Student: Which surface does this nanobody cover on its target, a cupin from Capnocytophaga?

The target sequence is: MMTASMLKDVTYKDDKPNVEVILETEFTKEVRIAFKEGQIMKRHKAPRAIVVQVLEGKINFEVGETIYQLNKGDFITLKATIVHELKALENSVVRLSLSKYETQEIEKSKK

The starting nanobody is: EVQLVESGGGLVQAGDSLRLSCTASGRPLSRYLVAWFRQAPGKEREFVSVIRSGVALIDYADSVRGRFSISADSAKNTVYLQMNSLKPEDTAVYYCAVPRRISLSSLRDASKYDHWGQGTQVTVSS

Tutor: It lies along an exposed strand of the target, Thr66 to Leu70, and reaches the preceding turn at Gly64 and Glu65 as well as nearby Asp74. Numbering is sequential along each chain and follows no antibody scheme. All structures and binding effects here are inferred by computation, not measured.

Student: In the binder's CDR3, Arg101 rests against target Ile67. What happens with serine in place of Arg101?

Tutor: Predicted binding is improved, and this variant becomes the template, the design that further substitutions are made on and compared with. Serine keeps the Ile67 contact and adds a hydrogen bond to target Gln69, which may account for the gain.

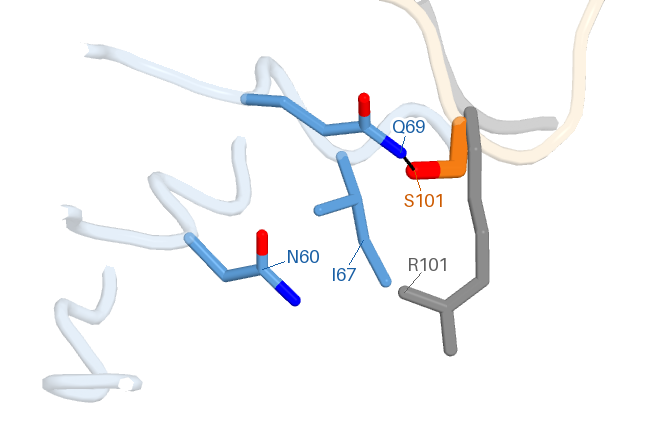
Serine in place of Arg101 beside target Asn60, Ile67 and Gln69, with the old side chain gray, the new one orange and target residues blue. In every panel, a dashed line is a polar contact in that particular model; the description keeps to bonds found in a majority of the models.

Student: Leu33 in CDR1 has a backbone hydrogen bond to target Thr66 and leans on target Tyr68. What about isoleucine in place of Leu33?

Tutor: Predicted binding is greatly reduced, and no reliable bound arrangement emerges, so leucine stays. Isoleucine is the same size but branches closer to the backbone, which could disturb the hydrogen bond or the fit against the ring.

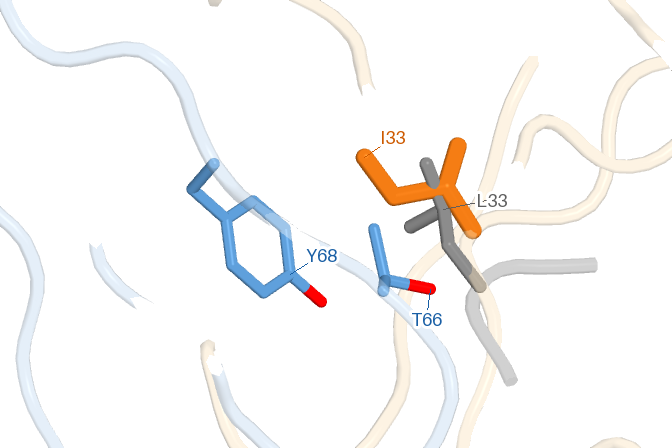
Isoleucine in place of Leu33, with target Thr66 and Tyr68.

Student: Binder Arg31 touches target Gly64 and holds Glu65 through a salt bridge and a backbone hydrogen bond, though it also sits near the target's positive Arg43. How does aspartate in place of Arg31 fare?

Tutor: It sharply reduces predicted binding and is dropped. The nanobody's placement becomes uncertain. A negative side chain probably turns attraction to Glu65 into repulsion, outweighing any relief near Arg43.

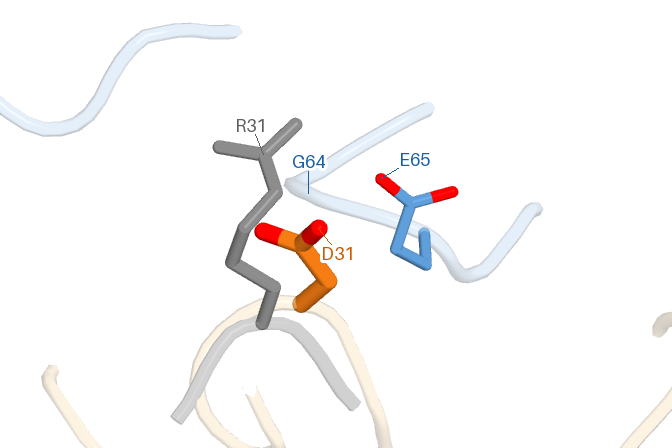
Aspartate in place of Arg31, laid onto the template's pose near target Gly64 and Glu65.

Student: And lysine in place of Ser101, the binder residue now touching target Ile67 and bonding to Gln69?

Tutor: Predicted binding is much reduced, with no dependable model of the complex, and serine remains. Losing the Gln69 bond may contribute, but the starting arginine is also long and positive and lacks that bond, so the size of the drop is unexplained.

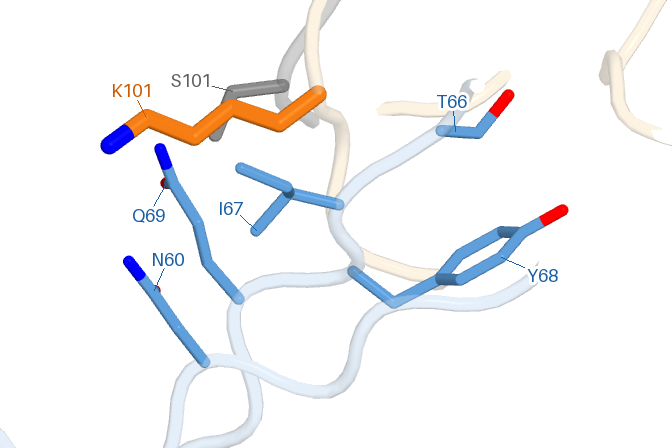
Lysine in place of Ser101, laid onto the template's pose near target Asn60, Ile67 and Gln69.

Student: Binder Arg100 forms a salt bridge with target Glu62, bonds to the backbones of Glu65 and Ile67, and lies against Ile67. Binder Leu104 touches target Leu70 and Asp74. What comes of lysine in place of Arg100 with proline in place of Leu104?

Tutor: Predicted binding is essentially unchanged, so the template stands. Lysine retains only the backbone bond to Ile67, while proline keeps both of leucine's contacts. Backbone pairing may matter more at position 100 than the salt bridge, although the two substitutions could offset each other.

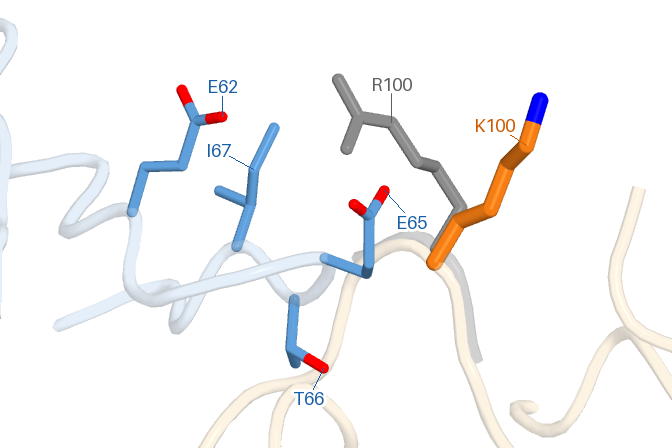
Lysine in place of Arg100, with target Glu62, Glu65 and Ile67.

Student: The ring of binder Tyr32 lies against target Glu65. What does leucine in place of Tyr32 do?

Tutor: A large reduction in predicted binding follows, and tyrosine is kept. The variant finds no convincing position on the target. Perhaps a flat ring supports this part of CDR1 against the turn better than a branched side chain does.

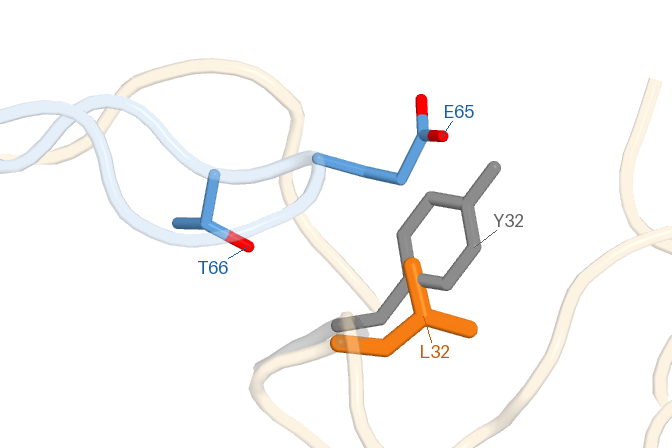
Leucine in place of Tyr32, with target Glu65 and Thr66.

Student: Arg52 in CDR2 only grazes target Val63, Gly64 and Tyr68, while binder Ser101 still meets target Ile67 and Gln69. What about aspartate in place of Arg52 together with leucine in place of Ser101?

Tutor: This pair improves predicted binding, and both enter the template. Asp52 forms a hydrogen bond with target Tyr68, and Leu101 rests on Ile67 without the Gln69 bond. Elsewhere, binder Arg27 settles against target Glu65, and binder Val55 gains contact with Tyr68 and a backbone hydrogen bond to target Thr77. A carboxylate suits a tyrosine hydroxyl and leucine suits a nonpolar neighbor, so either substitution or both could be responsible.

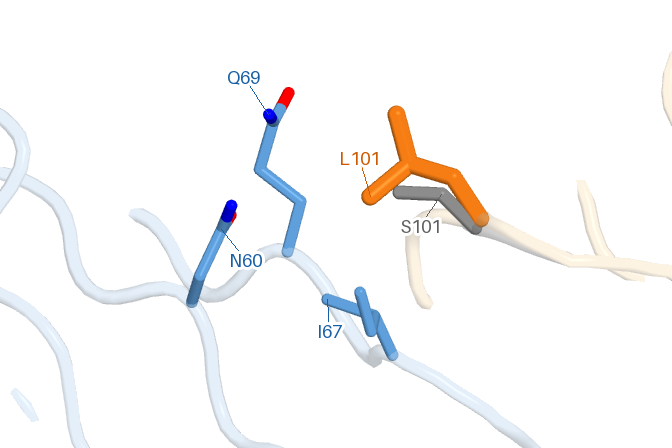
Leucine in place of Ser101, with target Asn60, Ile67 and Gln69.

Student: Suppose the binder has methionine in place of Arg31, at target Gly64 and Glu65, and proline in place of Leu101, at target Ile67?

Tutor: Predicted binding is heavily reduced, leaving no trustworthy complex, and neither is adopted. Methionine cannot form the salt bridge, and proline may distort the stretch of CDR3 that pairs with the target strand. Their effects cannot be separated here.

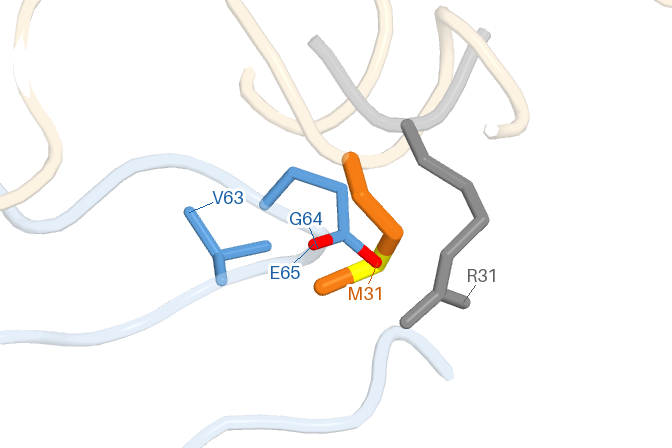
Methionine in place of Arg31, laid onto the template's pose near target Val63, Gly64 and Glu65.

Student: Binder Tyr32 contacts target Glu65, and its neighbor Leu33 contacts target Thr66 and Tyr68. How about lysine in place of Tyr32 plus arginine in place of Leu33?

Tutor: Together they greatly reduce predicted binding, so the template is retained. No clear binding geometry appears. Positive charges might seem suited to Glu65, but they probably replace the packing of the ring and the leucine poorly.

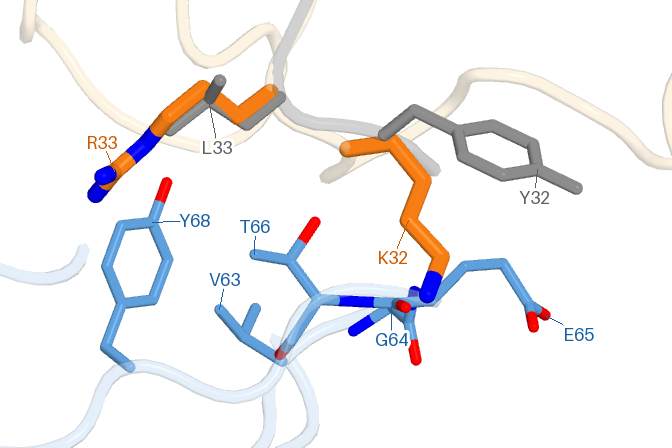
Lysine in place of Tyr32 and arginine in place of Leu33, laid onto the template's pose near target Glu65, Thr66 and Tyr68.

Student: With Asp52 and Leu101 in the template, what does leucine in place of Tyr32 do to that same contact with target Glu65?

Tutor: Predicted binding is reduced, though less severely than before, and tyrosine stays. This time the complex holds together, with leucine touching Glu65. The template's added contacts may cushion the change.

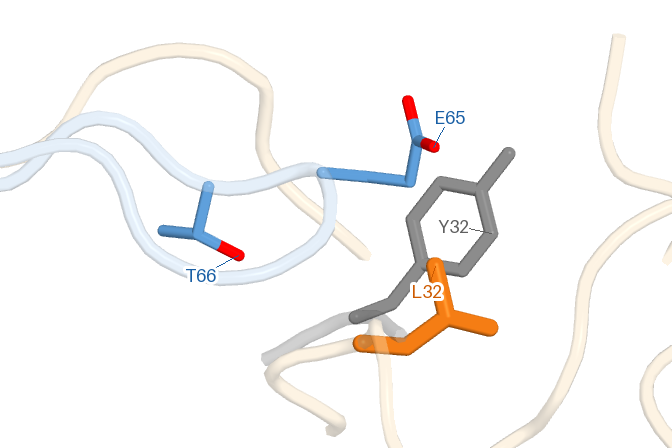
Leucine in place of Tyr32, beside target Glu65 and Thr66.

Student: What of tryptophan in place of Tyr32, again at target Glu65, combined with lysine in place of Leu57, a CDR2 residue that just brushes target Tyr68?

Tutor: Predicted binding is strongly reduced, and both are discarded. Tryptophan still lies against Glu65, but Lys57 has no consistent partner, and binder Val55 loses its backbone bond to target Thr77. Either the larger ring or the new charge might shift the loops.

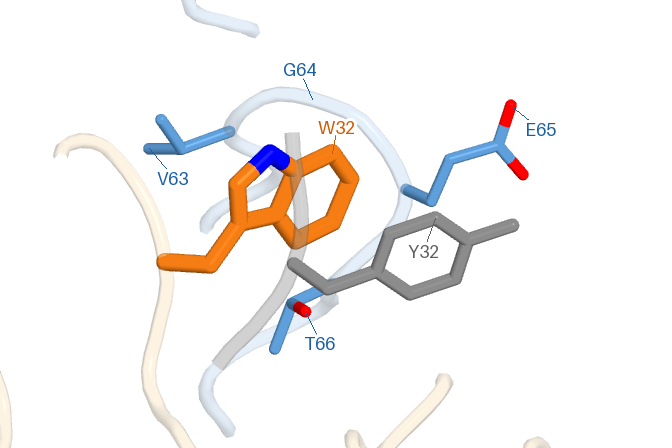
Tryptophan in place of Tyr32, with target Val63, Gly64, Glu65 and Thr66.

Student: Gly54 in CDR2 makes only glancing contact with target Thr77, Leu78, Lys79 and Ile82. What follows from leucine in place of Gly54?

Tutor: Predicted binding is improved, and Leu54 joins the template. Its side chain nestles against target Val63 and Ile82. Covering those nonpolar residues apparently outweighs two losses: binder Arg27 no longer rests on target Glu65, and binder Val55 gives up its bond to Thr77.

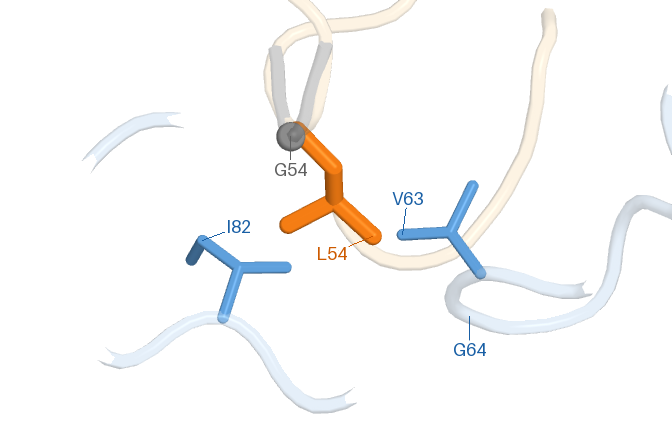
Leucine in place of Gly54, with target Val63, Gly64 and Ile82.

Student: And histidine in place of Tyr32, where the binder meets target Glu65?

Tutor: That leaves predicted binding about the same, and the template keeps tyrosine. Histidine maintains the Glu65 contact, while binder Val55 picks up target Val63. Set beside the leucine variants, this suggests that a flat ring of moderate size suits the position.

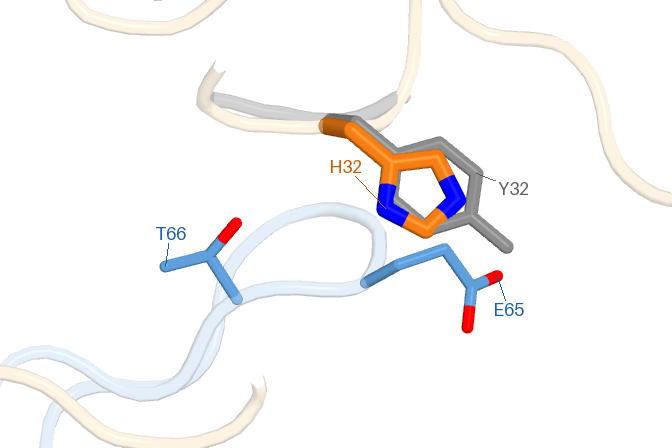
Histidine in place of Tyr32, with target Glu65 and Thr66.

Student: In CDR3, Pro99 scarcely reaches target Glu65 and Thr66, and Leu101 sits on target Ile67. What happens with glycine in place of Pro99 and alanine in place of Leu101?

Tutor: Predicted binding is reduced, so neither is carried forward. Glycine only skims Thr66, alanine hardly reaches Ile67, and binder Leu33 loses its contact with target Tyr68. A floppier loop, less buried surface, or both could be the cause.

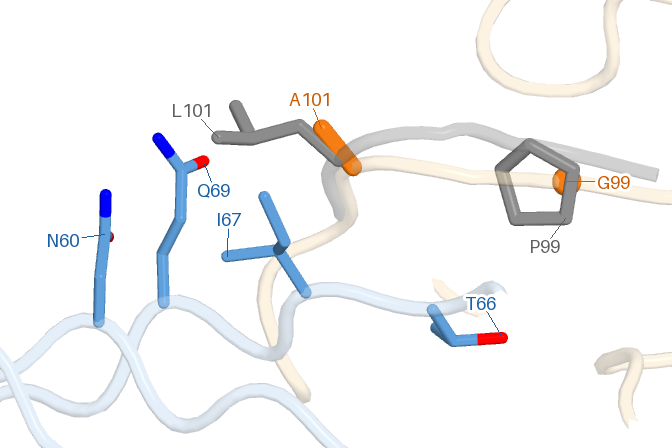
Glycine in place of Pro99 and alanine in place of Leu101, with target Thr66, Ile67 and Gln69.

Student: Binder Leu104 now touches target Tyr68, Leu70 and Asp74. How does phenylalanine in place of Leu104 compare?

Tutor: There is little change in predicted binding, and leucine remains. The ring keeps Tyr68 and Leu70 and trades Asp74 for target Ile76. This patch seems to accept nonpolar side chains of several shapes.

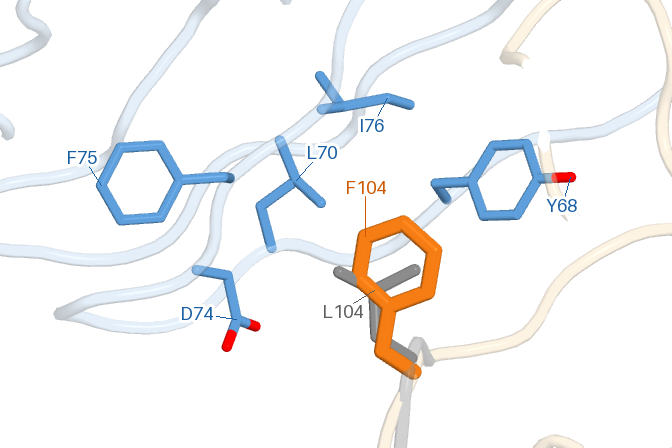
Phenylalanine in place of Leu104, with target Tyr68, Leu70, Asp74 and Ile76.

Student: Binder Leu33 meets target Thr66 and Tyr68, and binder Val55 lies among target Tyr68, Ile76 and Leu78. What about phenylalanine in place of Leu33 with lysine in place of Val55?

Tutor: Predicted binding is drastically reduced, and the template stays as it is. The nanobody cannot be placed with confidence. Phenylalanine may crowd Tyr68, and lysine would bring a charge into a nonpolar patch, but neither can be singled out.

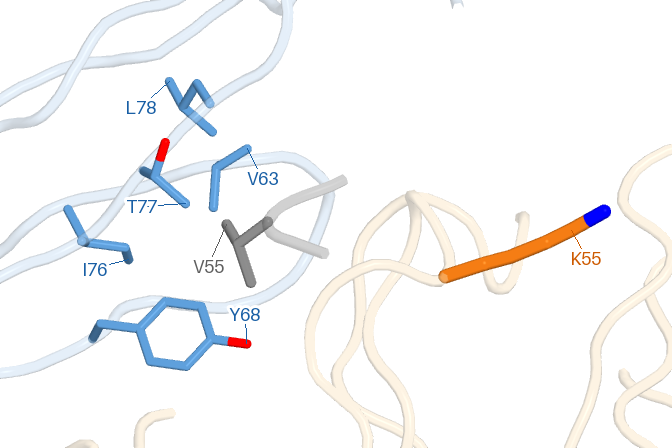
Lysine in place of Val55, laid onto the template's pose near target Tyr68, Ile76 and Leu78.

Student: Ile102 in CDR3 pairs its backbone with target Ile67 and Gln69 and also presses on Tyr68. What does threonine in place of Ile102 give?

Tutor: It gives far lower predicted binding and no settled complex, so isoleucine is kept. Threonine could in principle make the same backbone bonds, which suggests that the larger nonpolar side chain helps hold the pairing in place.

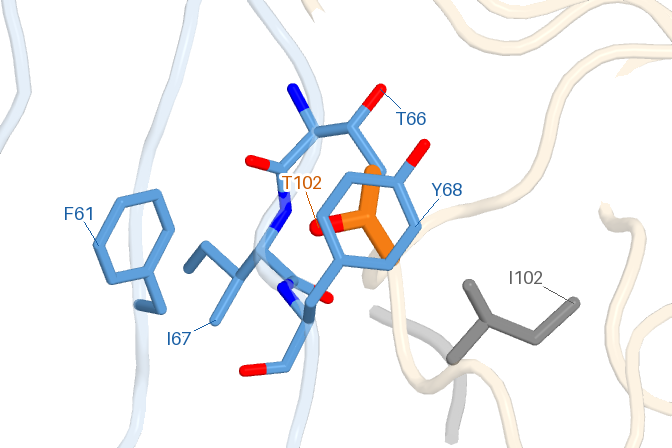
Threonine in place of Ile102, laid onto the template's pose near target Thr66, Ile67 and Tyr68.

Student: What about isoleucine in place of Val55, the binder residue against target Tyr68, Ile76 and Leu78?

Tutor: Predicted binding is roughly level, and valine stays. Isoleucine touches Tyr68 and Ile76 but no longer Leu78, so the extra carbon seems to bring no net benefit.

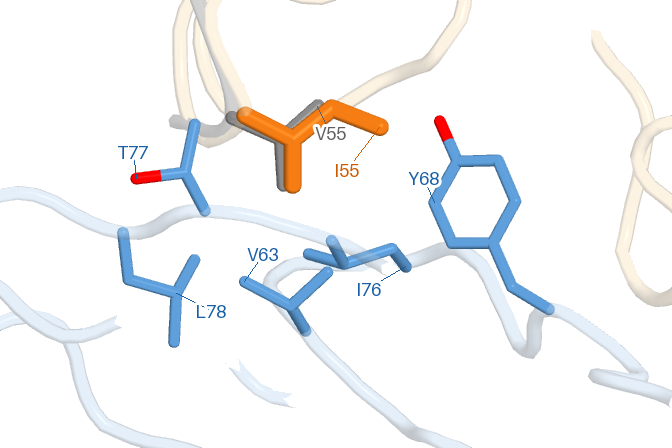
Isoleucine in place of Val55, with target Tyr68, Ile76 and Leu78.

Student: Which design comes out best overall?

Tutor: The one with aspartate in place of Arg52, leucine in place of Gly54 and leucine in place of Arg101. Its predicted binding is greatly improved over the start, and its interface is modelled with confidence.

Its sequence is: EVQLVESGGGLVQAGDSLRLSCTASGRPLSRYLVAWFRQAPGKEREFVSVIDSLVALIDYADSVRGRFSISADSAKNTVYLQMNSLKPEDTAVYYCAVPRLISLSSLRDASKYDHWGQGTQVTVSS

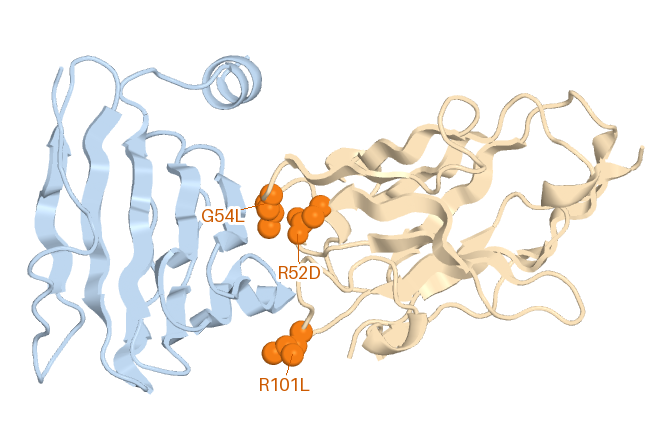
The whole final complex, with the target pale blue, the binder pale orange and side chains that differ from the start as orange spheres.

Student: So what does this target want from a binder?

Tutor: The predictions favor a CDR3 that pairs with the backbone of target Ile67 and Gln69 through binder positions 100 and 102, with isoleucine at 102 against target Tyr68. Leucine or serine serves at 101, while 100 and 104 appear more forgiving.

In CDR1, they favor arginine at 31 for target Glu65, tyrosine or histidine at 32, and leucine at 33. In CDR2, they favor nonpolar side chains at 54 and 55 over target Val63, Ile76, Leu78 and Ile82. Binder Asp52 adds a hydrogen bond to target Tyr68, though its benefit appears only alongside Leu101.

On the binder, the predictions argue against aspartate at 31, leucine at 32, isoleucine at 33, lysine at 101 and threonine at 102. Less certainly, because the evidence comes from paired substitutions, they also discourage positive charges at 33, 55 and 57, glycine at 99, and proline or alanine at 101.